Reading a minibinder interface on Transportin-1, edit by edit

A methionine stands out on this face of plant Transportin-1, its long, flexible side chain touched by several binder residues at once. Beside it runs a greasy stretch of helical surface, bordered by acidic residues. The binder is a 64-residue helical miniprotein. Nothing here is measured in the lab: structures and binding effects alike are computational predictions.

Target sequence: MPAALYNSMDKYLQGLFVLANDPVAEVRKLVCAAFVQLTEVLPSSIEPHLRNVMEYMLQVNKDPDEEVALEACEFWSAYCDAQLPPDNLKELLPRLIPVLLSNMAYADDDESLLDAEVVFC

Starting binder: MSRKEKFVKVFIIILKKNKDVIKDSPELQKLLEEIIKLLEGSDDPDLKYLVKVIKEVLKEIKNN

Co-folded model of the target and the binder:
Amino acid sequence: MPAALYNSMDKYLQGLFVLANDPVAEVRKLVCAAFVQLTEVLPSSIEPHLRNVMEYMLQVNKDPDEEVALEACEFWSAYCDAQLPPDNLKELLPRLIPVLLSNMAYADDDESLLDAEVVFC
Amino acid sequence: MSRKEKFVKVFIIILKKNKDVIKDSPELQKLLEEIIKLLEGSDDPDLKYLVKVIKEVLKEIKNN
Repeated sequence: MPAALYNSMDKYLQGLFVLANDPVAEVRKLVCAAFVQLTEVLPSSIEPHLRNVMEYMLQVNKDPDEEVALEACEFWSAYCDAQLPPDNLKELLPRLIPVLLSNMAYADDDESLLDAEVVFC
Repeated sequence: MSRKEKFVKVFIIILKKNKDVIKDSPELQKLLEEIIKLLEGSDDPDLKYLVKVIKEVLKEIKNN
């Protein structure tokens, strides 16, 4: 990766991490969408920060806003198709699987999300 | 489509892409067996399909 492009991407990623815990759900959703896009198009930009991005996405899967949680879910699918190290995902599977289950509530409403997570926590 | 359908789709992708890891992890196999028991009573077609896929993955892993 050319040095000038790398420096610009680093600034972009720092901006994403600053906005990652923004109190406005629409901002968090856009941050998640940006990570998904980078994973799909330029996984090499994610790879140096992979552990931090994965930990953040695991947290956001539990986001109270449904749109944000759905966007975080797309990251895991993109990860599996990307040229990224599989070992980091393998380590996280015991934590990820219960989170995905809690997201799959028995009904499409917020009460169902809480019930699934309680069972497996 | 629905939120549940999307999460089920991703769950299945994760299972199929990580069969080798699941084969080598009794902890993950036990977790998946517990998930089958939790979801087996559901009438939701998406969850029924998920249970079917989990069972197929576990059977395939145990037969090798």

That methionine is the target's Met104, initially touched by binder Phe7, Val8, Phe11 and Leu50. The binder's first helix lies across the target's Leu70, Cys73 and Cys80, while its third covers Ile97, Leu101 and Phe120. Every edit is to the binder, and each design is built on and compared with the current lead, at first the starting binder.

Ser2 to Ala, Arg3 to Lys, Phe7 to Leu and Glu34 to Gln together rank far lower. Lys3 preserves the salt bridge to the target's Glu66, Ala2 makes no steady contact, and Gln34 settles against target Phe120. Leu7 loses the ring's contacts with target Ala69 and Leu70, a possible cause, though four simultaneous edits prevent assigning blame.

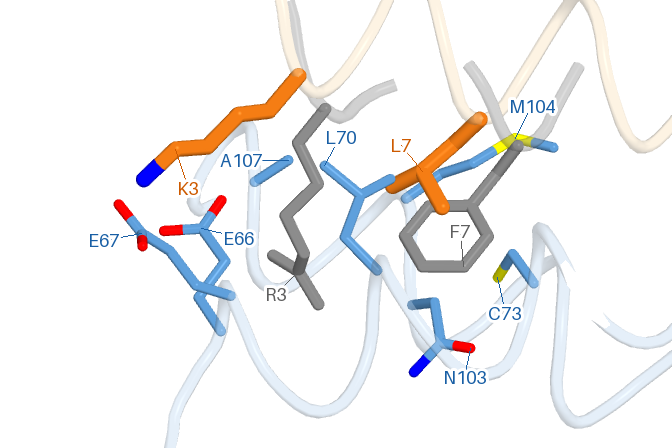
Phe7 to Leu and Arg3 to Lys near target Glu66, Leu70 and Met104, with old side chains gray, new ones orange and target residues blue. Each close-up shows one of several predicted models, with close polar atoms joined by dashes; the description keeps to bonds found in a majority of the models.

With Phe11 to Tyr and Asn18 to Asp, the modelled interface deteriorates sharply. No reliable pose emerges, so there are no new contacts to read. Phe11 normally rests on the target's Ile97, Leu100 and Met104, and Asn18 on Leu93. A hydroxyl or a charge could be costly against such oily surfaces.

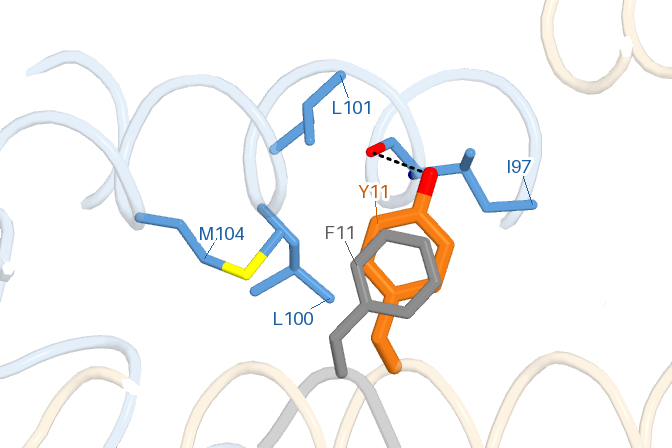
Phe11 to Tyr, with target Ile97, Leu100, Leu101 and Met104.

Arg3 to Leu plus Lys4 to Arg makes the modelled interaction stronger. Leu3 gives up the salt bridge to target Glu66 but still lies against Glu66 and Leu70, and adds Tyr106. Where Lys4 only grazed the target, Arg4 hydrogen-bonds to the Met104 backbone and pairs with Asp110, as suits a long side chain with several donors. Either edit may be responsible, and both enter the current lead.

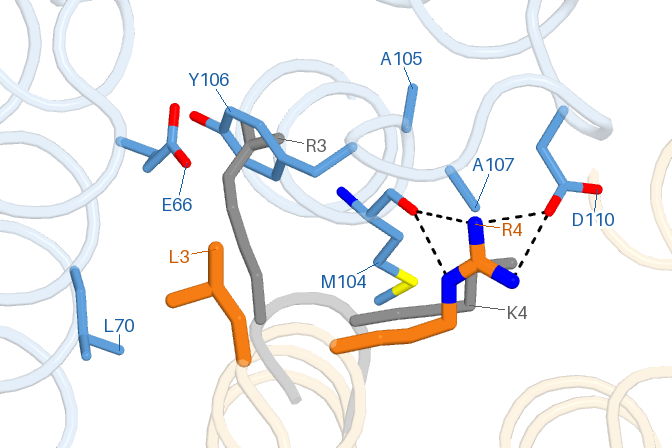
Lys4 to Arg and Arg3 to Leu, with target Glu66, Met104, Tyr106 and Asp110.

The design with Val8 to Glu, Ile13 to Leu, Asn18 to Lys and Glu34 to Tyr ranks lower. Leu13 adds the target's Ser77, Lys18 trades Leu93 for Tyr79, Cys80 and Leu89, and Tyr34 stays on Phe120. Glu8 puts a charge against target Met104, and binder Phe11 loses that methionine, which may outweigh the additions.

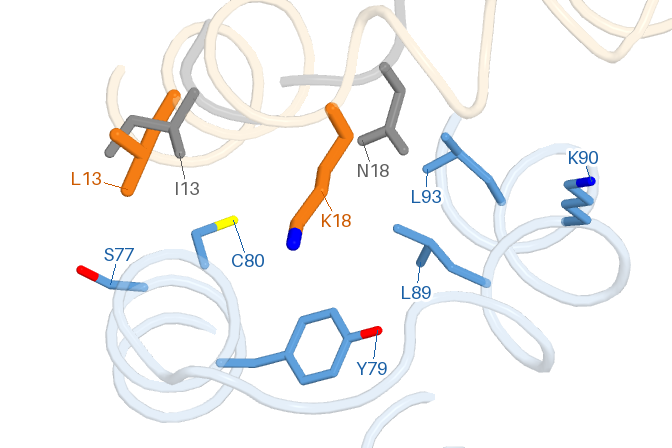
Asn18 to Lys and Ile13 to Leu, with target Ser77, Tyr79, Cys80 and Leu89.

Phe7 to Ala, on its own, greatly improves the modelled interface. The ring touched the target's Ala69, Leu70, Cys73, Asn103 and Tyr106; the methyl group touches just Asn103 and Met104. Meanwhile binder Leu3 gains Ala69 and Asn103, and Lys6 gains Glu74. My inference is that removing the bulk lets the helix seat better. The earlier leucine design suggests that partial trimming may not suffice, although it carried other edits. Ala7 joins the current lead.

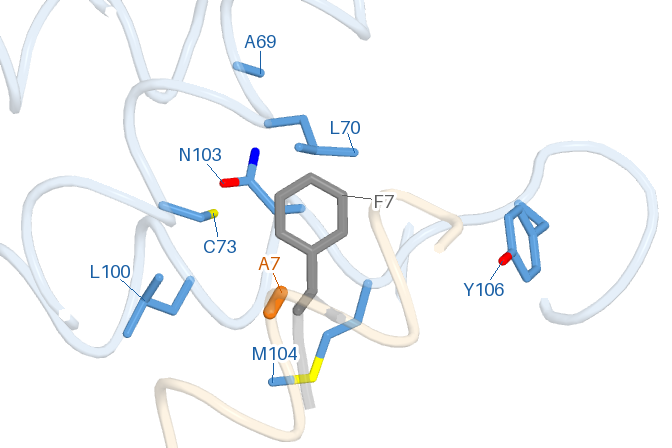
Phe7 to Ala, with target Ala69, Leu70, Cys73, Asn103 and Met104.

Leu38 to Val leaves the ranking essentially unchanged. The shorter side chain lets go of the target's Ser112 but keeps Phe120, so the extra reach seems dispensable. The current lead retains leucine.

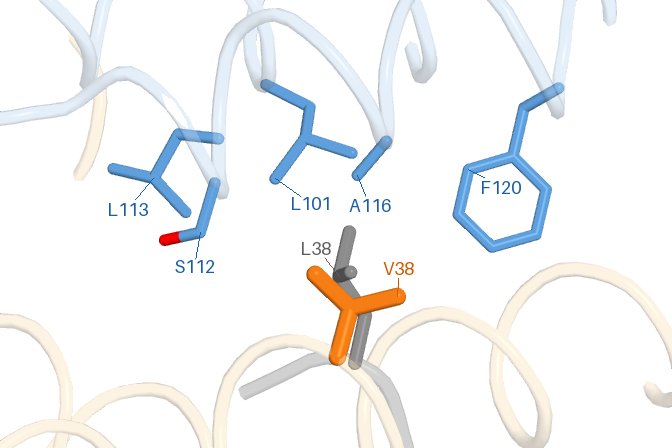
Leu38 to Val, with target Ser112, Ala116 and Phe120.

Met1 to Pro also makes no real difference to the ranking and is not kept. Both residues only brush the target's Leu70, as one might expect of a loose chain end.

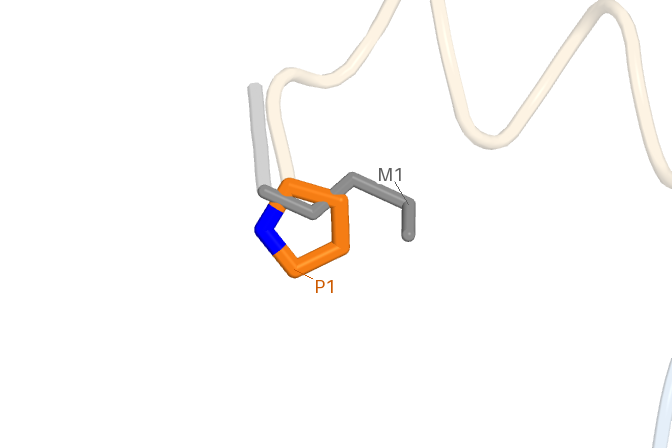
Met1 to Pro, with no target residue near enough to draw.

Combine Arg4 to Met, Val10 to Ser, Phe11 to Val and Ile35 to Gly, and the modelled interaction weakens. The pose shifts. Met4 still touches the target's Met104 but cannot donate arginine's side-chain hydrogen bond. Ser10 gains a hydrogen bond to target Ser77 while losing Leu100, Val11 loses Ile97, and Gly35 loses Phe120 and hardly reaches Leu101. Stripping so much hydrophobic bulk probably contributes.

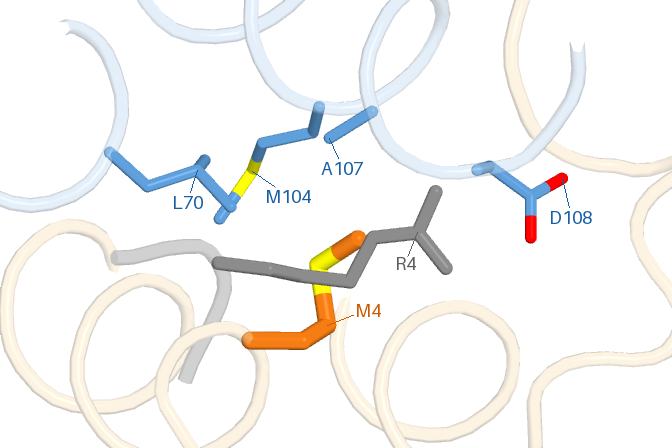
Arg4 to Met near target Met104, Ala107 and Asp108, with the old binder laid onto the new pose.

For Lys6 to Ala, the modelled interface holds level. A salt bridge to the target's Glu74 gives way to a small contact with Cys73, and binder Ala7 picks up Leu100. Exposed charge pairs often contribute little because water competes for them. Lys6 stays for now.

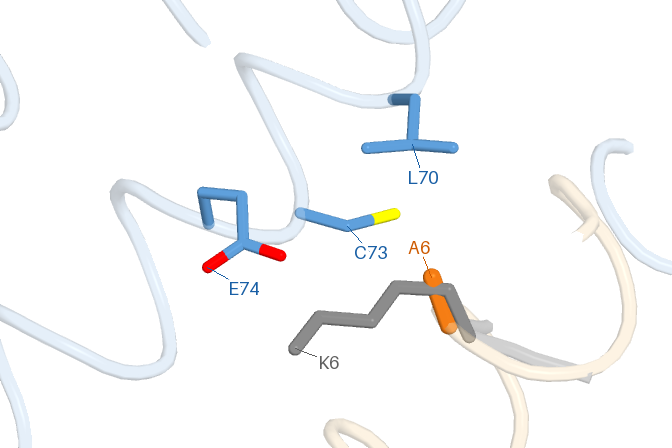
Lys6 to Ala, with target Leu70, Cys73 and Glu74.

Ala7 to Arg ranks far lower. Instead of resting on the target's Asn103 and Met104, arginine lies along Cys73 and Leu100 and hydrogen-bonds to Asn61. Binder Phe11 loses both Leu100 and Met104. The new bonds apparently cannot pay for forcing a long, charged side chain into a tight spot.

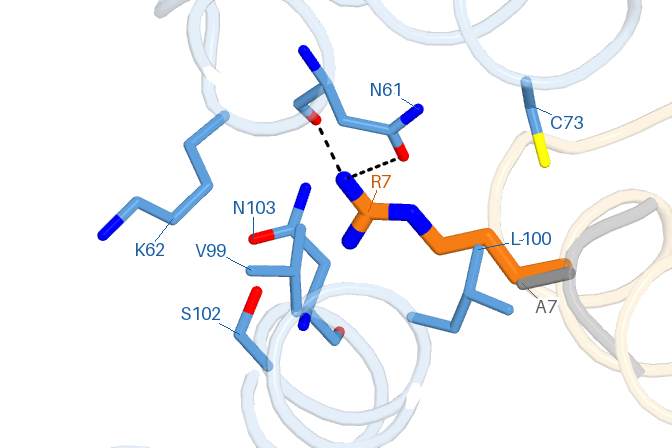
Ala7 to Arg, with target Asn61, Cys73, Leu100 and Asn103.

The modelled interaction gets much weaker with Glu27 to Gln, Leu31 to Asp, Leu39 to Met and Leu47 to Ser. Leu31 covered the target's Ile97, Pro98 and Phe120, and Leu47 touched Met104; neither polar replacement holds a steady contact. Met39 only skims target Leu101, and Gln27 loses a faint touch on Pro94. Lost hydrophobic cover is the likely explanation, though no single edit is isolated.

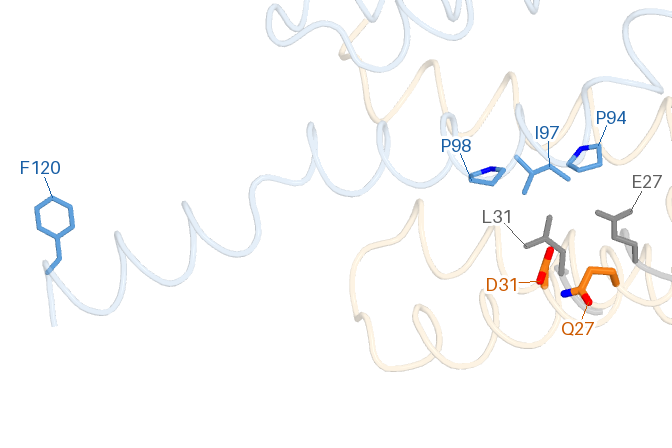
Leu31 to Asp and Glu27 to Gln, with target Pro94, Ile97, Pro98 and Phe120.

Ile35 to Val ranks about level with the current lead and is set aside. One carbon smaller, valine keeps the target's Leu101 and releases Phe120, while binder Phe11 gains Leu101. Small rearrangements seem to absorb the loss.

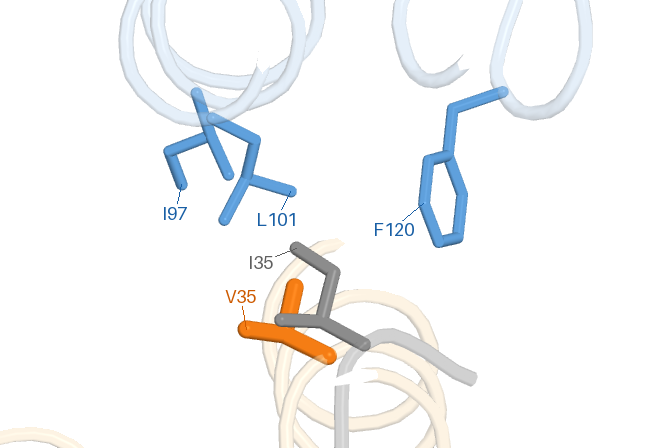
Ile35 to Val, with target Ile97, Leu101 and Phe120.

Glu5 to Arg, Lys17 to Phe, Leu31 to Met and Ser42 to Gly leave the modelled interaction much as it was. Position 5 has no steady contact either way. Phe17 swaps a salt bridge with the target's Asp81 for contact with Cys80, and Gly42 drops a hydrogen bond to Asp110. Met31 keeps leucine's hydrophobic partners and adds target Pro94. Gains and losses may cancel, and none of these edits is kept.

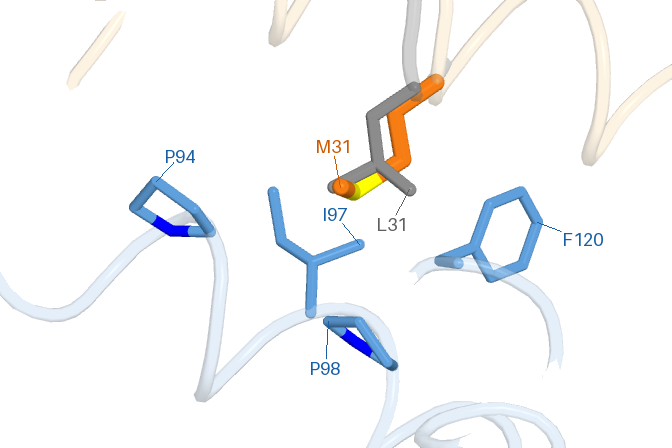
Leu31 to Met, with target Pro94, Ile97, Pro98 and Phe120.

After Ile35 to Leu, the modelled interface deteriorates badly. Like valine, leucine keeps the target's Leu101 and loses Phe120, so that loss alone cannot explain it. Here binder Leu31 also loses Pro98, Glu34 loses Phe120 and Leu38 loses Ser112. Isoleucine and valine branch next to the backbone, whereas leucine branches farther out, and that shape may unsettle the third helix.

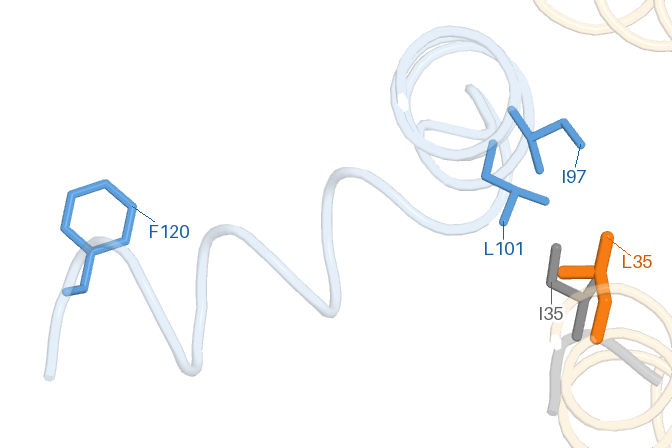
Ile35 to Leu, with target Ile97, Leu101 and Phe120.

Pairing Leu3 to Met with Leu38 to Ala ranks lower. Met3 retains leucine's contacts and adds the target's Tyr106, while Ala38 exchanges Ser112 and Phe120 for Ala116. Alanine may be too short where valine sufficed, but methionine's extra flexibility could also carry a cost.

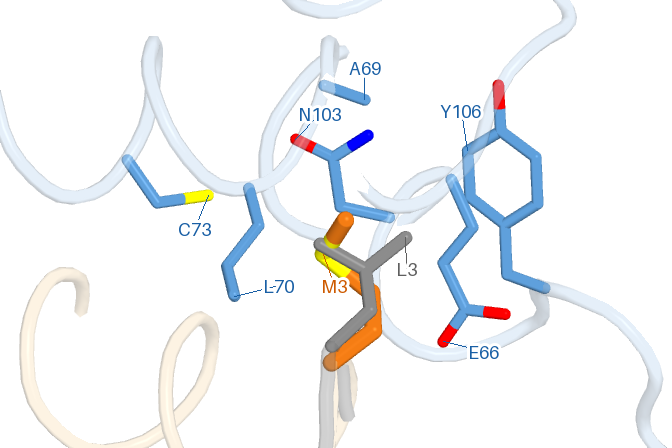
Leu3 to Met, with target Glu66, Ala69, Leu70, Asn103 and Tyr106.

With Lys6 to Ala, Ile13 to Glu, Ile14 to Leu and Leu15 to Val, the modelled interaction strengthens. Ile14 touched only the target's Leu96, whereas Leu14 spans Cys80, Leu93 and Leu96. Glu13 leaves target Cys80 and hydrogen-bonds to Ser77, despite the like charge of nearby Asp81. Ala6 again trades Glu74 for Cys73, and position 15 has no steady contact. Since Ala6 alone was neutral, positions 13 and 14 are the likeliest contributors. All four edits pass into the current lead.

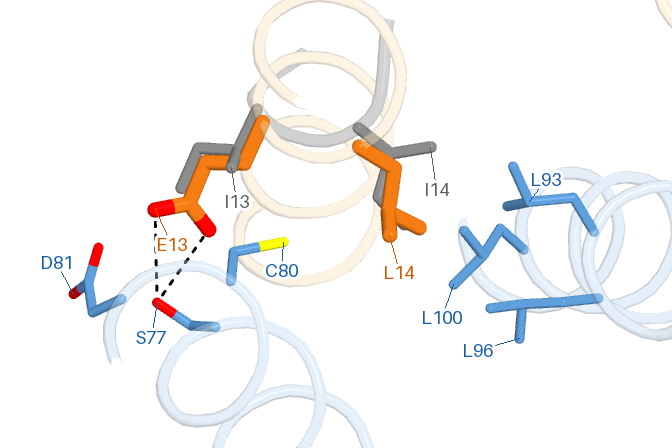
Ile14 to Leu and Ile13 to Glu, with target Ser77, Cys80, Asp81, Leu93 and Leu96.

Leu38 to Phe with Gly41 to Ile produces no clear change in rank, and neither is adopted. Phe38 rests on the target's Phe120, which leucine now only grazes, and position 41 still makes no steady contact. Extra aromatic contact at this edge appears to buy little.

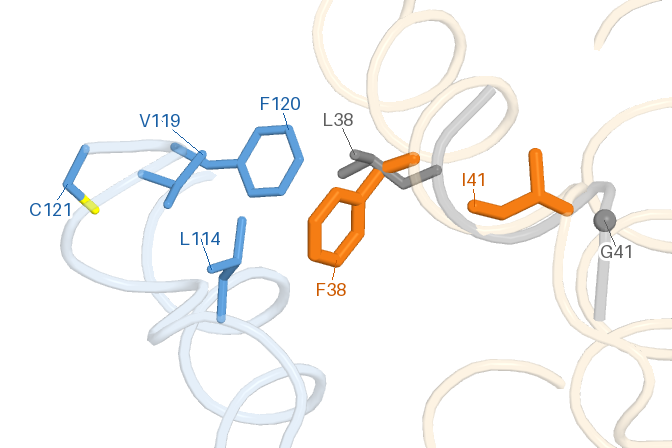
Leu38 to Phe and Gly41 to Ile, with target Val119, Phe120 and Cys121.

Phe11 to Met, Leu31 to Ile, Leu38 to Val and Leu39 to Ala together weaken the modelled interaction. Met11 holds the target's Ile97 and Leu100 but loses Met104, and binder Arg4 loses its hydrogen bond there. Ile31 leaves target Pro94 and Ile97 for Phe120. Val38 finds Ser112, Leu113 and Ala116, while position 39 stays marginal. Those peripheral gains seem not to make up for a looser center.

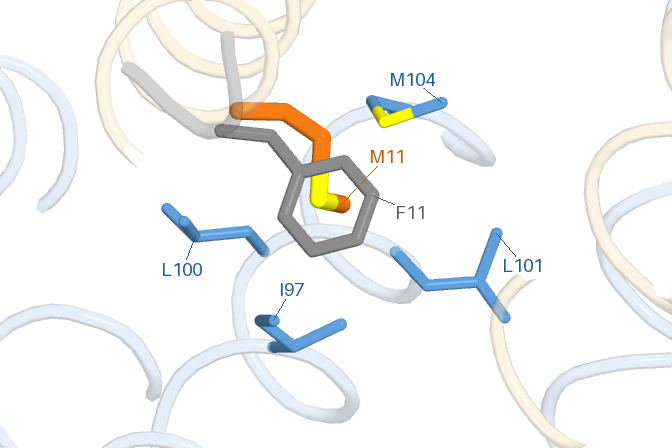
Phe11 to Met, with target Ile97, Leu100, Leu101 and Met104.

The best design overall therefore carries Arg3 to Leu, Lys4 to Arg, Lys6 to Ala, Phe7 to Ala, Ile13 to Glu, Ile14 to Leu and Leu15 to Val. It ranks far higher than the starting binder, with a confidently predicted interface.

Final binder: MSLREAAVKVFIELVKKNKDVIKDSPELQKLLEEIIKLLEGSDDPDLKYLVKVIKEVLKEIKNN

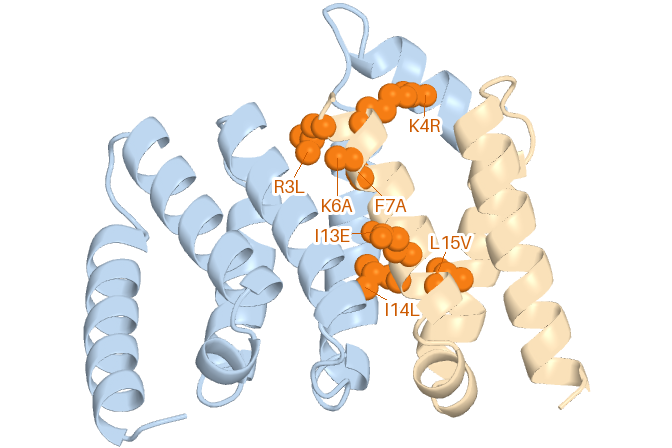
The final complex, with the target pale blue, the binder pale orange and side chains that differ from the start as orange spheres.

The predictions favor a first helix seated closely on the target's hydrophobic stretch. The clearest preference is alanine at binder position 7, beside target Asn103. Phe11 covers the target's Ile97, Leu100 and Met104, and every design replacing it ranks lower, though always with other edits. Binder Val8 and Val10 supply compact hydrophobic contacts around it.

Toward one end of that helix, the favored combination is Leu3 against target Glu66 and Ala69, with Arg4 bonding to the Met104 backbone. Toward the other, it is Glu13 bonding to target Ser77, with Leu14 across Cys80, Leu93 and Leu96. On the third helix, the predictions favor leucine or methionine at position 31, over target Ile97, and isoleucine or valine at 35, over Leu101. Binder positions 1, 6 and 38 are more forgiving.

They argue against bulk at position 7, leucine at 35 and, less directly, polar groups on the hydrophobic center. For this target, a well-fitting shape is predicted to matter more than an added salt bridge or hydrogen bond.